The target is a pyridoxamine 5'-phosphate oxidase N-terminal domain-containing protein from Bacillota.

Target sequence: MNKLDENVKKLLNESKAWIMSTMDTTPNAVPILFKKMDNEDNLILFDVFMKKSIENIKKNSQIAITIYNDETLEGYQLKGTATYSIDSKLLEEGNSITSKINLTTKGAVIVNVKETFILTPGPNNGHIL

Starting binder: SNSSADEEEEEALAMSLIALYLQGNQDDNEFSEETLEQLMEVAEEILKQTSDDEARDALRSLIKSIGRQLDALRAAESQ

This is the structural model for those sequences.
């Protein structure tokens, strides 16, 4: 459940942006480029200027992360739960980059992935990994 | 005079600023005048130190976008 498939991790690392989908009563989907994976296969999306996504997560922790390679058509939708963290180690990580451009990392969205859906066209499209 | 590694770092800083500005705009962040002024100052400083043509073009586009946003906000506040 917590362990991501190796191909999913590869695409996560290769993707410049992860599409973060949240909702309260209506869906919101935004590309996030300032992100990483931690050692436990959680997804970390750093908050510098997020607004609507954070408001949604506070009311509804359900979240989806979509990754897609438009050259190979490989893609996954990772669904799970989001929490918001101001942990000092995460802030230090984000600030190691944002301080170079005089900005401050406010926190991070931490995604615990529960289900991974295959988006790649073919016989396995829509299956759960 | 700048090495290839320095140009890559300059481009990375420019792209990071652009990405973070877009993070806010795409996620309904209504930037304050103070935040927009800070973003403008940072963008202009990075532009001064950027030699890569593509990064400079991207930074100029960013500066124009921030400027339009500042103008709109100041016009609205004077109403």
């Amino acid at each position: 459940m917590n362990k991501l498939d190796e191909n999913v991790k590869k695409l996560l690392n290769e993707s410049k942006a992860w599409i973060m989908s949240t909702m309260d009563t209506t869906p919101n989907a935004v590309p996030i480029l300032f992100k990483k994976m931690d050692n436990e296969d959680n997804l970390i999306l750093f908050d510098v200027f997020m607004k609507k996504s954070i408001e949604n997560i506070k009311k509804n922790s359900q979240i989806a992360i979509t990754i897609y390679n438009d050259e190979t058509l490989e893609g996954y939708q990772l669904k799970g739960t989001a929490t918001y963290s101001i942990d000092s180690k995460l802030l230090e990580e984000g600030n190691s980059i944002t301080s170079k451009i005089n900005l401050t990392t406010k926190g991070a969205v931490i995604v615990n992935v529960k289900e991974t859906f295959i988006l790649t066209p073919g016989p396995n499209n829509g299956h759960i990994l | 005079s700048n090495s290839s590694a320095d140009e890559e770092e300059e481009e990375a800083l420019a792209m990071s600023l652009i990405a973070l500005y877009l993070q806010g705009n795409q996620d309904d962040n209504e930037f304050s005048e103070e935040t927009l002024e800070q973003l403008m100052e940072v963008a202009e400083e990075i532009l001064k130190q950027t030699s890569d043509d593509e990064a400079r073009d991207a930074l100029r586009s960013l500066i124009k976008s921030i400027g339009r946003q500042l103008d709109a906000l100041r016009a609205a506040e004077s109403q």

All structures and outcomes here are computed rather than measured, so real binding may differ.

Problem: What happens when the binder takes L to F at position 17, D to Y at position 27 and D to E at position 28?

Solution: It scores far below the starting design, our running best, and cannot be placed reliably on the target. Originally, L17 touches target I101, D28 touches target K52, and D27 hydrogen-bonds to target N28, S53 and nearby backbone. Tyrosine may be too large for that polar site, but any of the mutations could be responsible.

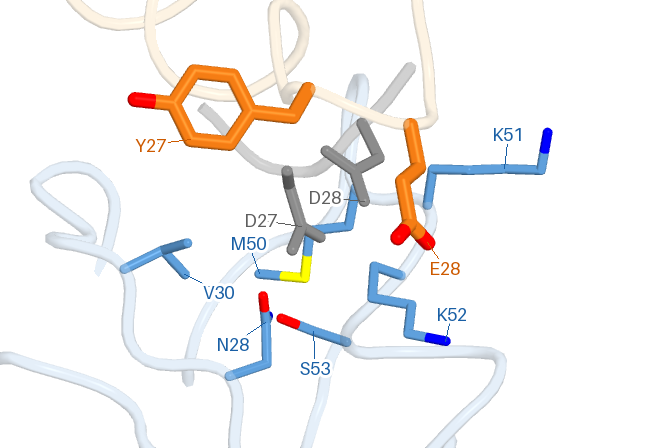
D to Y at position 27 and D to E at position 28, overlaid on the earlier pose near target N28, K52 and S53, with old side chains gray, new ones orange and target residues blue. Only one of the repeated predictions is pictured each time, with dashes for its possible hydrogen bonds; some don't hold up in repeat predictions, and the text doesn't count them.

Problem: How does the binder fare with L to M at position 20, F to V at position 31 and T to I at position 35?

Solution: This step scores far below the running best, with no dependable pose. All the original residues lie against target F49, and L20 also reaches target F34 and V48. The replacements are hydrophobic, which suggests that this patch needs a particular shape as well.

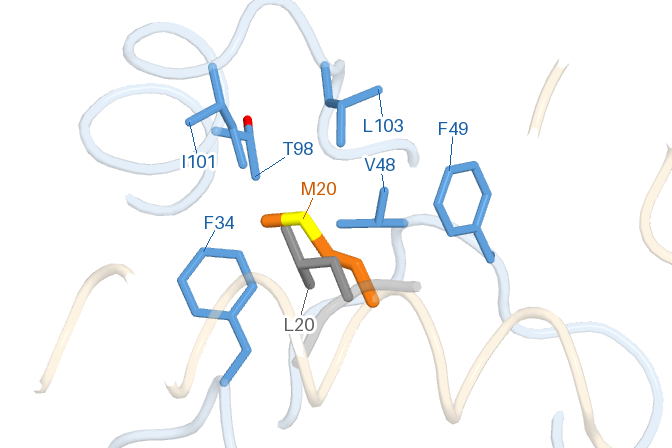
L to M at position 20, among target F34, V48, F49 and L103.

Problem: What about F to M at position 31 alone?

Solution: The variant scores far below the running best, and its placement is uncertain. F31, in the loop between the binder's first and second helices, rests on target F49. A flexible methionine probably cannot replace the broad contact between aromatic rings.

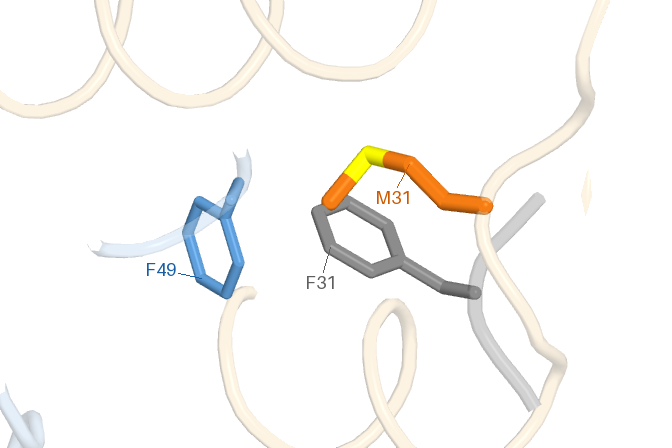
F to M at position 31, beside target F49.

Problem: What follows from D to N at position 27?

Solution: The design scores far below the running best and has no trustworthy pose. D27, at the end of the binder's first helix, hydrogen-bonds to target N28 and S53 and to the backbone of K51 and S53. Asparagine is similar in size but neutral, and swaps an acceptor oxygen for a donor group, so the carboxylate itself seems to matter.

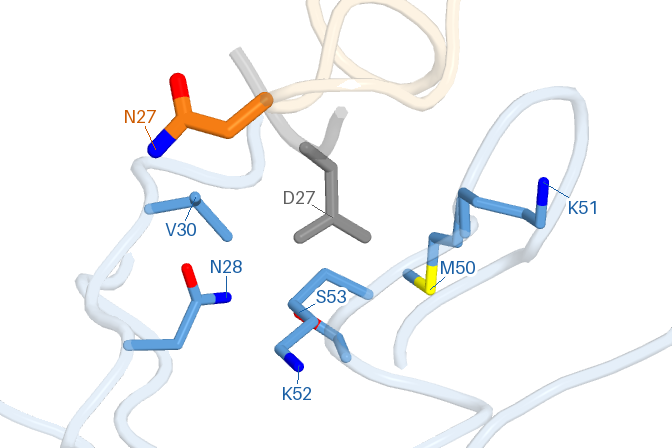
D to N at position 27, overlaid on the earlier pose near target N28, K51, K52 and S53.

Problem: Where does N to L at position 29 leave the design?

Solution: It scores below the running best. The binder's N29 hydrogen-bonds to the backbone of target F49 and touches target K51. Leucine touches both, but its side chain cannot hydrogen-bond. Binder Q23 also loses its bonds to the target backbone at F46 and V48, so part of the cost may lie beyond the loop.

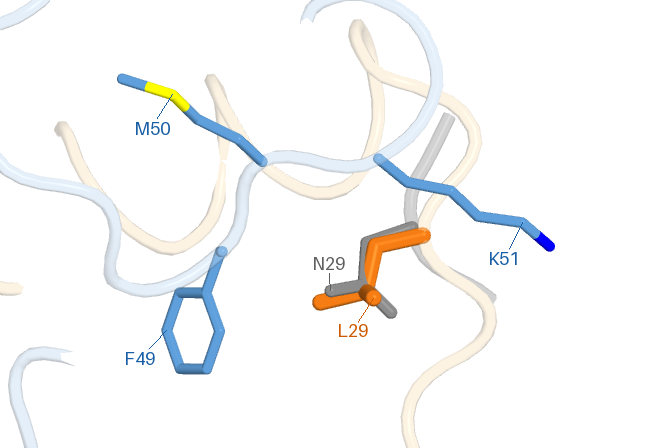
N to L at position 29, with target F49, M50 and K51.

Problem: What does A to V at position 19 do?

Solution: Valine scores below alanine. It keeps the contact with target L33 and adds target P31, but binder L13 and L17 lose target K100 and I101 respectively, and binder Q23 loses its bond to target F46. The branched side chain may nudge the first helix out of position.

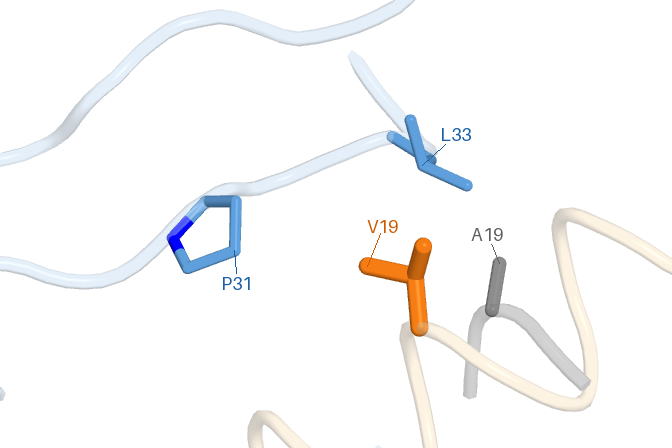
A to V at position 19, next to target P31 and L33.

Problem: How does D to A at position 28 compare?

Solution: This mutation scores far below the running best. D28, in the binder's loop, leans on target K52, whereas alanine only grazes target K51 and K52. That small difference does not by itself explain so large a drop.

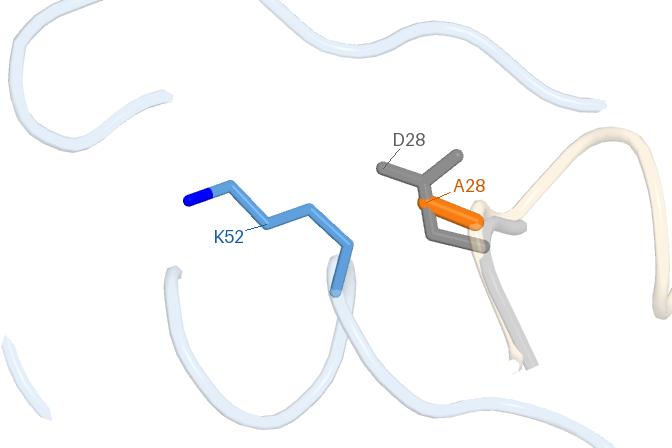
D to A at position 28, beside target K52.

Problem: What comes of combining Q to A at position 23, Q to N at position 38 and I to Q at position 63?

Solution: Together they score below the running best. Binder Q23 hydrogen-bonds to the target backbone at F46, V48, F49 and M50, which alanine cannot do. N38 retains the bond to the backbone of target N102 and adds one to its side chain, while position 63 makes no lasting target contact. Losing Q23 is the likeliest cause, though this step does not isolate it.

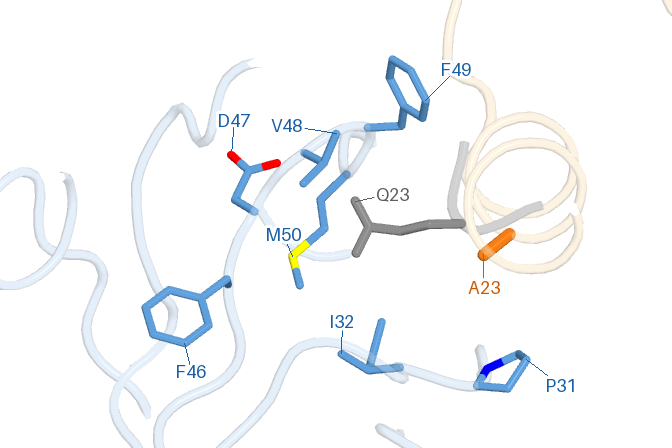
Q to A at position 23, facing target F46 through M50.

Problem: What is the effect of T to E at position 35?

Solution: The result scores far below the running best, without a credible pose. T35, on the binder's second helix, sits against target F49. A longer, charged side chain is probably a poor partner for that nonpolar ring.

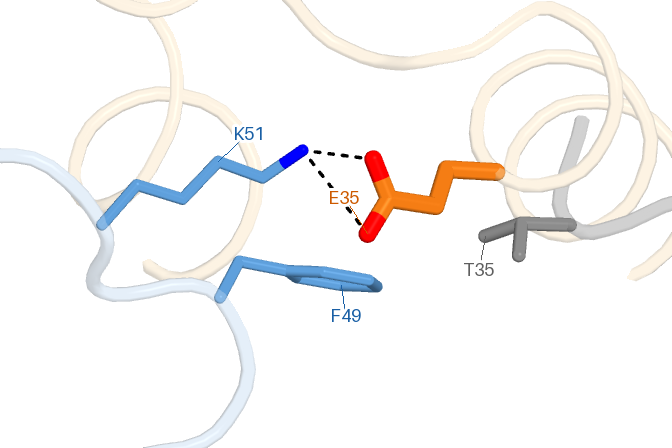
T to E at position 35, near target F49 and K51.

Problem: And N to V at position 29?

Solution: Valine scores below asparagine. It touches target F49 and M50 but gives up the hydrogen bond to the F49 backbone. As with leucine, binder Q23 loses its bonds to target F46 and V48, and binder L17 leaves target I101. Both aliphatic replacements may disturb how the first helix sits.

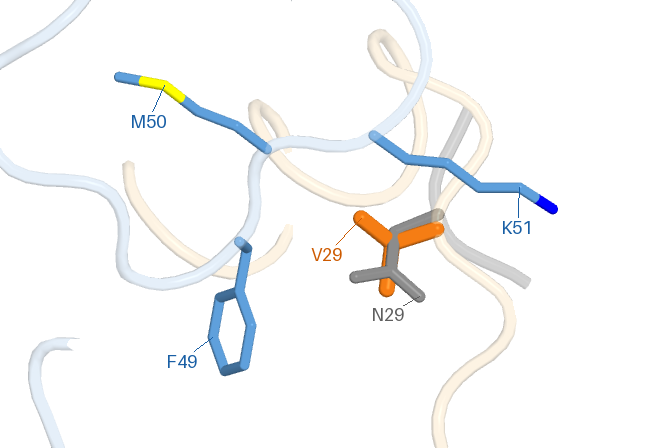
N to V at position 29, with target F49, M50 and K51.

Problem: How do L to V at position 20, Q to A at position 23 and A to V at position 55 fare together?

Solution: The combination scores below the running best. V20 still reaches target F34, V48 and F49, and position 55 has no persistent target contact. A23 touches target P31 but lacks glutamine's bonds to the target backbone, making it again the main suspect.

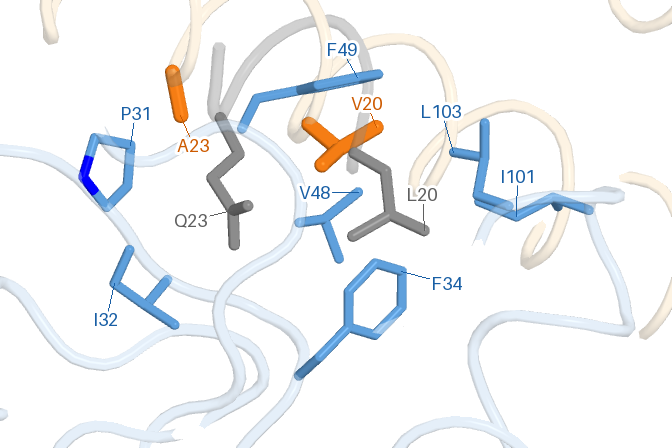
L to V at position 20 and Q to A at position 23, near target P31, F34, V48 and F49.

Problem: What happens with S to A at position 16?

Solution: Alanine scores above serine, and this design becomes the running best. Either residue only brushes target I97 and I101. Elsewhere, binder D27 gains a hydrogen bond to the backbone of target K52 and loses contact with target M50. The contacts explain little, but alanine favors helices and may suit these nonpolar neighbors better than a hydroxyl does. A16 is carried forward.

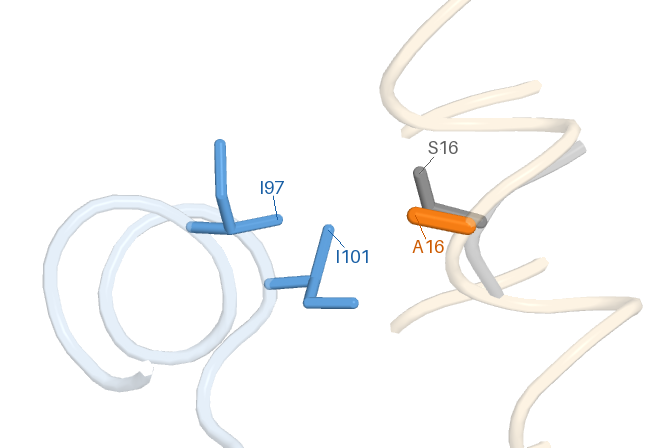
S to A at position 16, near target I97 and I101.

Problem: What do Q to N at position 26, Q to N at position 38 and L to P at position 39 bring?

Solution: This step scores far below the running best and yields no reliable pose. Beforehand, Q26 touches target P31, Q38 bonds to the backbone of target N102, and L39 meets target F49 and L103. Proline probably disrupts the second helix, although its effect cannot be separated from the others.

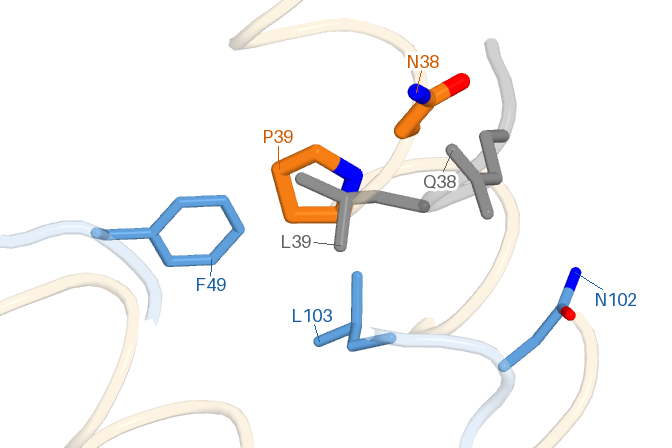
L to P at position 39 and Q to N at position 38, with target F49, N102 and L103.

Problem: Where does D to G at position 28 land?

Solution: It scores about level with the running best and is not kept. Glycine gives up the contact with target K52 and scarcely reaches target K51, so that contact looks dispensable. The contrast with alanine, tried before A16 was present, may reflect a loop conformation that glycine and aspartate adopt more easily.

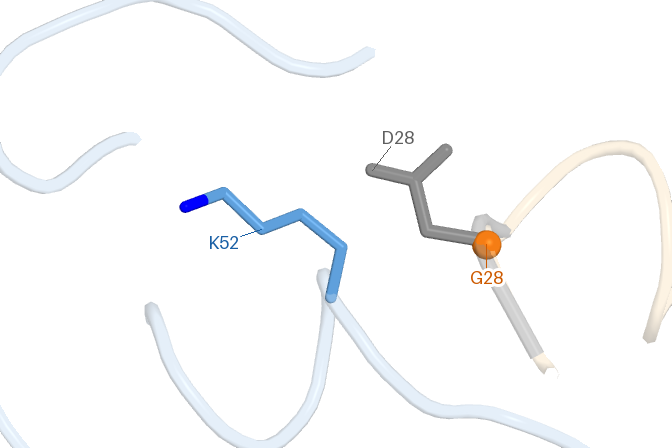
D to G at position 28, beside target K52.

Problem: How about Q to V at position 23, Q to L at position 26 and L to I at position 39?

Solution: The variant scores below the running best. V23 trades glutamine's hydrogen bonds for contact with target I32, position 26 moves from target P31 to V30, and I39 keeps target F49 but loses L103. The new nonpolar contacts apparently do not repay these losses.

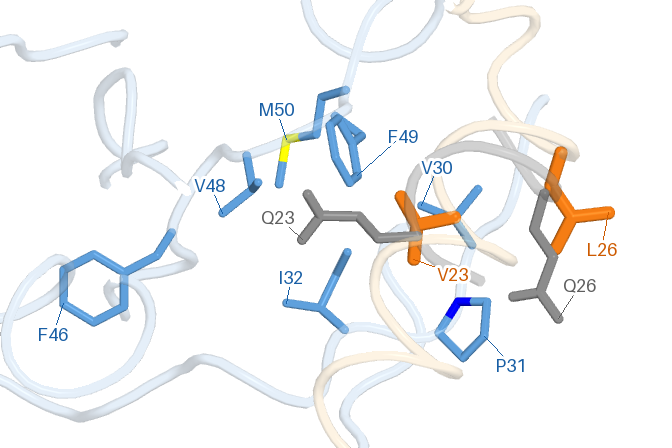
Q to V at position 23 and Q to L at position 26, near target V30, P31, I32 and M50.

Problem: With A16 in the binder, what does T to E at position 35 do?

Solution: Once more it scores far below the running best, and the binder's placement is unresolved. The repeat supports the inference that target F49 accommodates a compact threonine much better than a carboxylate.

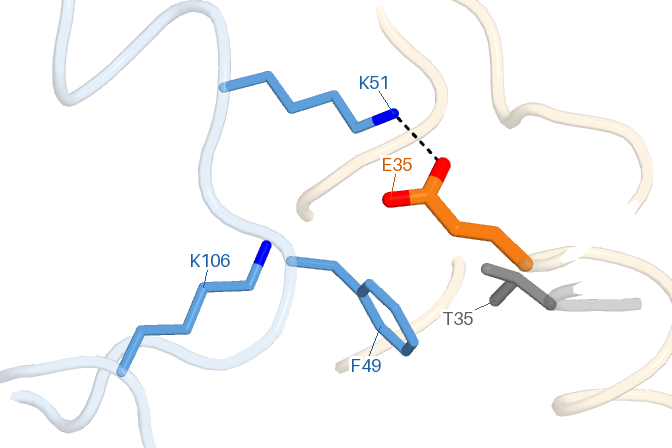
T to E at position 35, with target F49, K51 and K106.

Problem: What results from E to T at position 9, Q to E at position 23 and D to E at position 27?

Solution: These mutations score far below the running best, leaving no convincing pose. E9 only skims target K100, whereas Q23 and D27 both bond to the target backbone. Glutamate removes the amide donor at position 23 and lengthens the side chain at position 27, and either change could spoil those bonds.

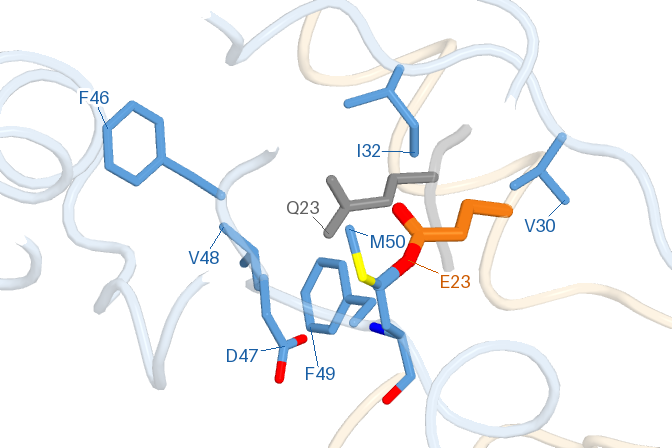
Q to E at position 23, facing target F46 through M50.

Problem: How does Q to A at position 23 fare on its own?

Solution: It scores far below the running best. Alanine loses the bonds to the target backbone and hardly reaches target V30 and P31. Binder Q26, D28 and T35 also lose their contacts with target P31, K52 and F49 respectively. This step isolates the glutamine, which seems to hold its neighbors in place, though it leaves unexplained why the earlier combinations containing A23 cost less.

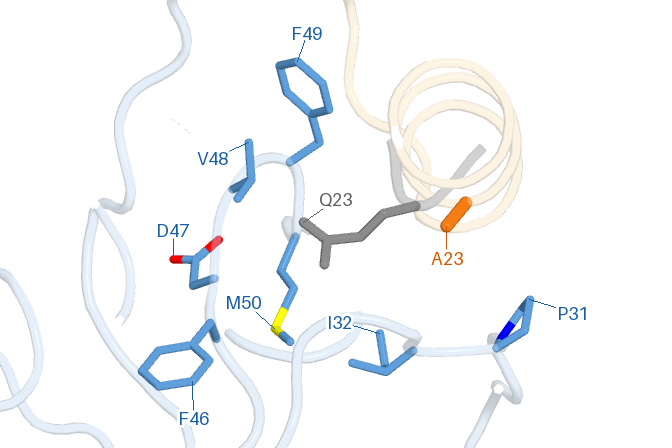
Q to A at position 23, with target P31, I32 and F46 through M50.

Problem: What happens with N to Y at position 29, E to D at position 33 and V to T at position 42?

Solution: The design scores above the running best and replaces it. Y29 gives up the hydrogen bond to the backbone of target F49 but lies against F49 and K51, and binder Q23 keeps the bonds it loses with L29 or V29. T42 touches target I101 as valine does, and position 33 has no stable target contact. Binder E30 gains a salt bridge to target K51, though some lower-scoring variants have that too. An aromatic ring plausibly suits the phenylalanine and lysine, but no single mutation can take the credit.

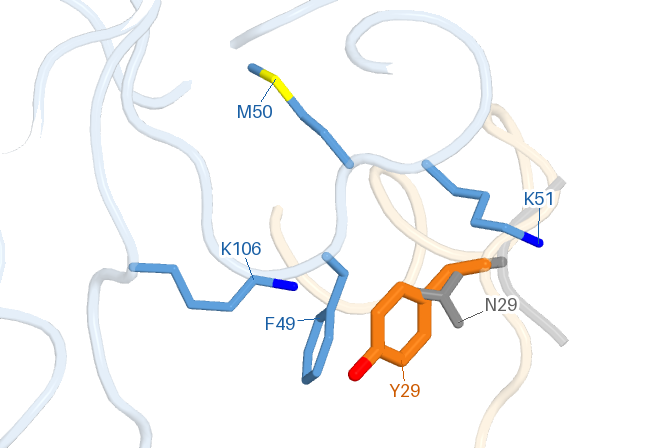
N to Y at position 29, with target F49, M50, K51 and K106.

The best design overall scores far above the start and has a confidently predicted interface. It carries S to A at position 16, N to Y at position 29, E to D at position 33 and V to T at position 42.

Final binder: SNSSADEEEEEALAMALIALYLQGNQDDYEFSDETLEQLMETAEEILKQTSDDEARDALRSLIKSIGRQLDALRAAESQ

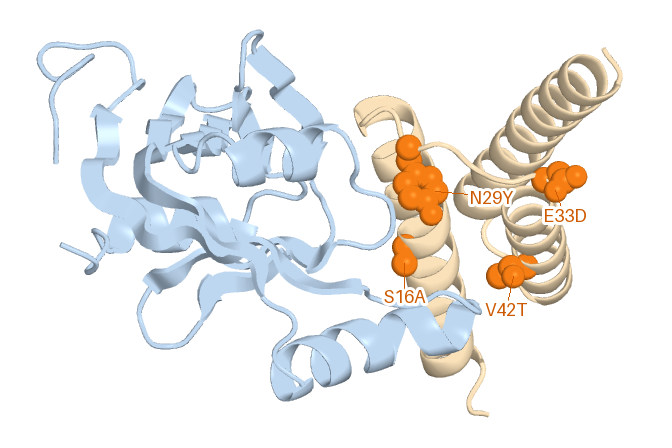
The final complex, with the target pale blue, the binder pale orange and side chains that differ from the start as orange spheres.

Against this target, the predictions favor precise polar anchors on the binder's first helix. Position 23 calls for glutamine, whose amide bonds to the target backbone at F46 and V48 through M50. Position 27 calls for aspartate, whose carboxylate engages target N28 and K51 through S53.

They also favor closely fitted packing around target F49, supplied by the binder's aliphatic L20, aromatic F31 and compact T35. Binder L13, L17 and T42 cover target I101, L39 meets target L103, and Q38 bonds to target N102, while E9 and E30 pair with target K100 and K51. Alanine is preferred to serine at binder position 16 and to valine at 19. Tyrosine at 29 is favored in the company of D33 and T42, and position 28 accepts aspartate or glycine.

The binder changes that the predictions argue against are alanine at 23 or 28, asparagine at 27, leucine or valine at 29, methionine at 31, glutamate at 35 and, probably, proline within the second helix. Extra nonpolar contact is not expected to improve binding when it costs Q23 its hydrogen bonds.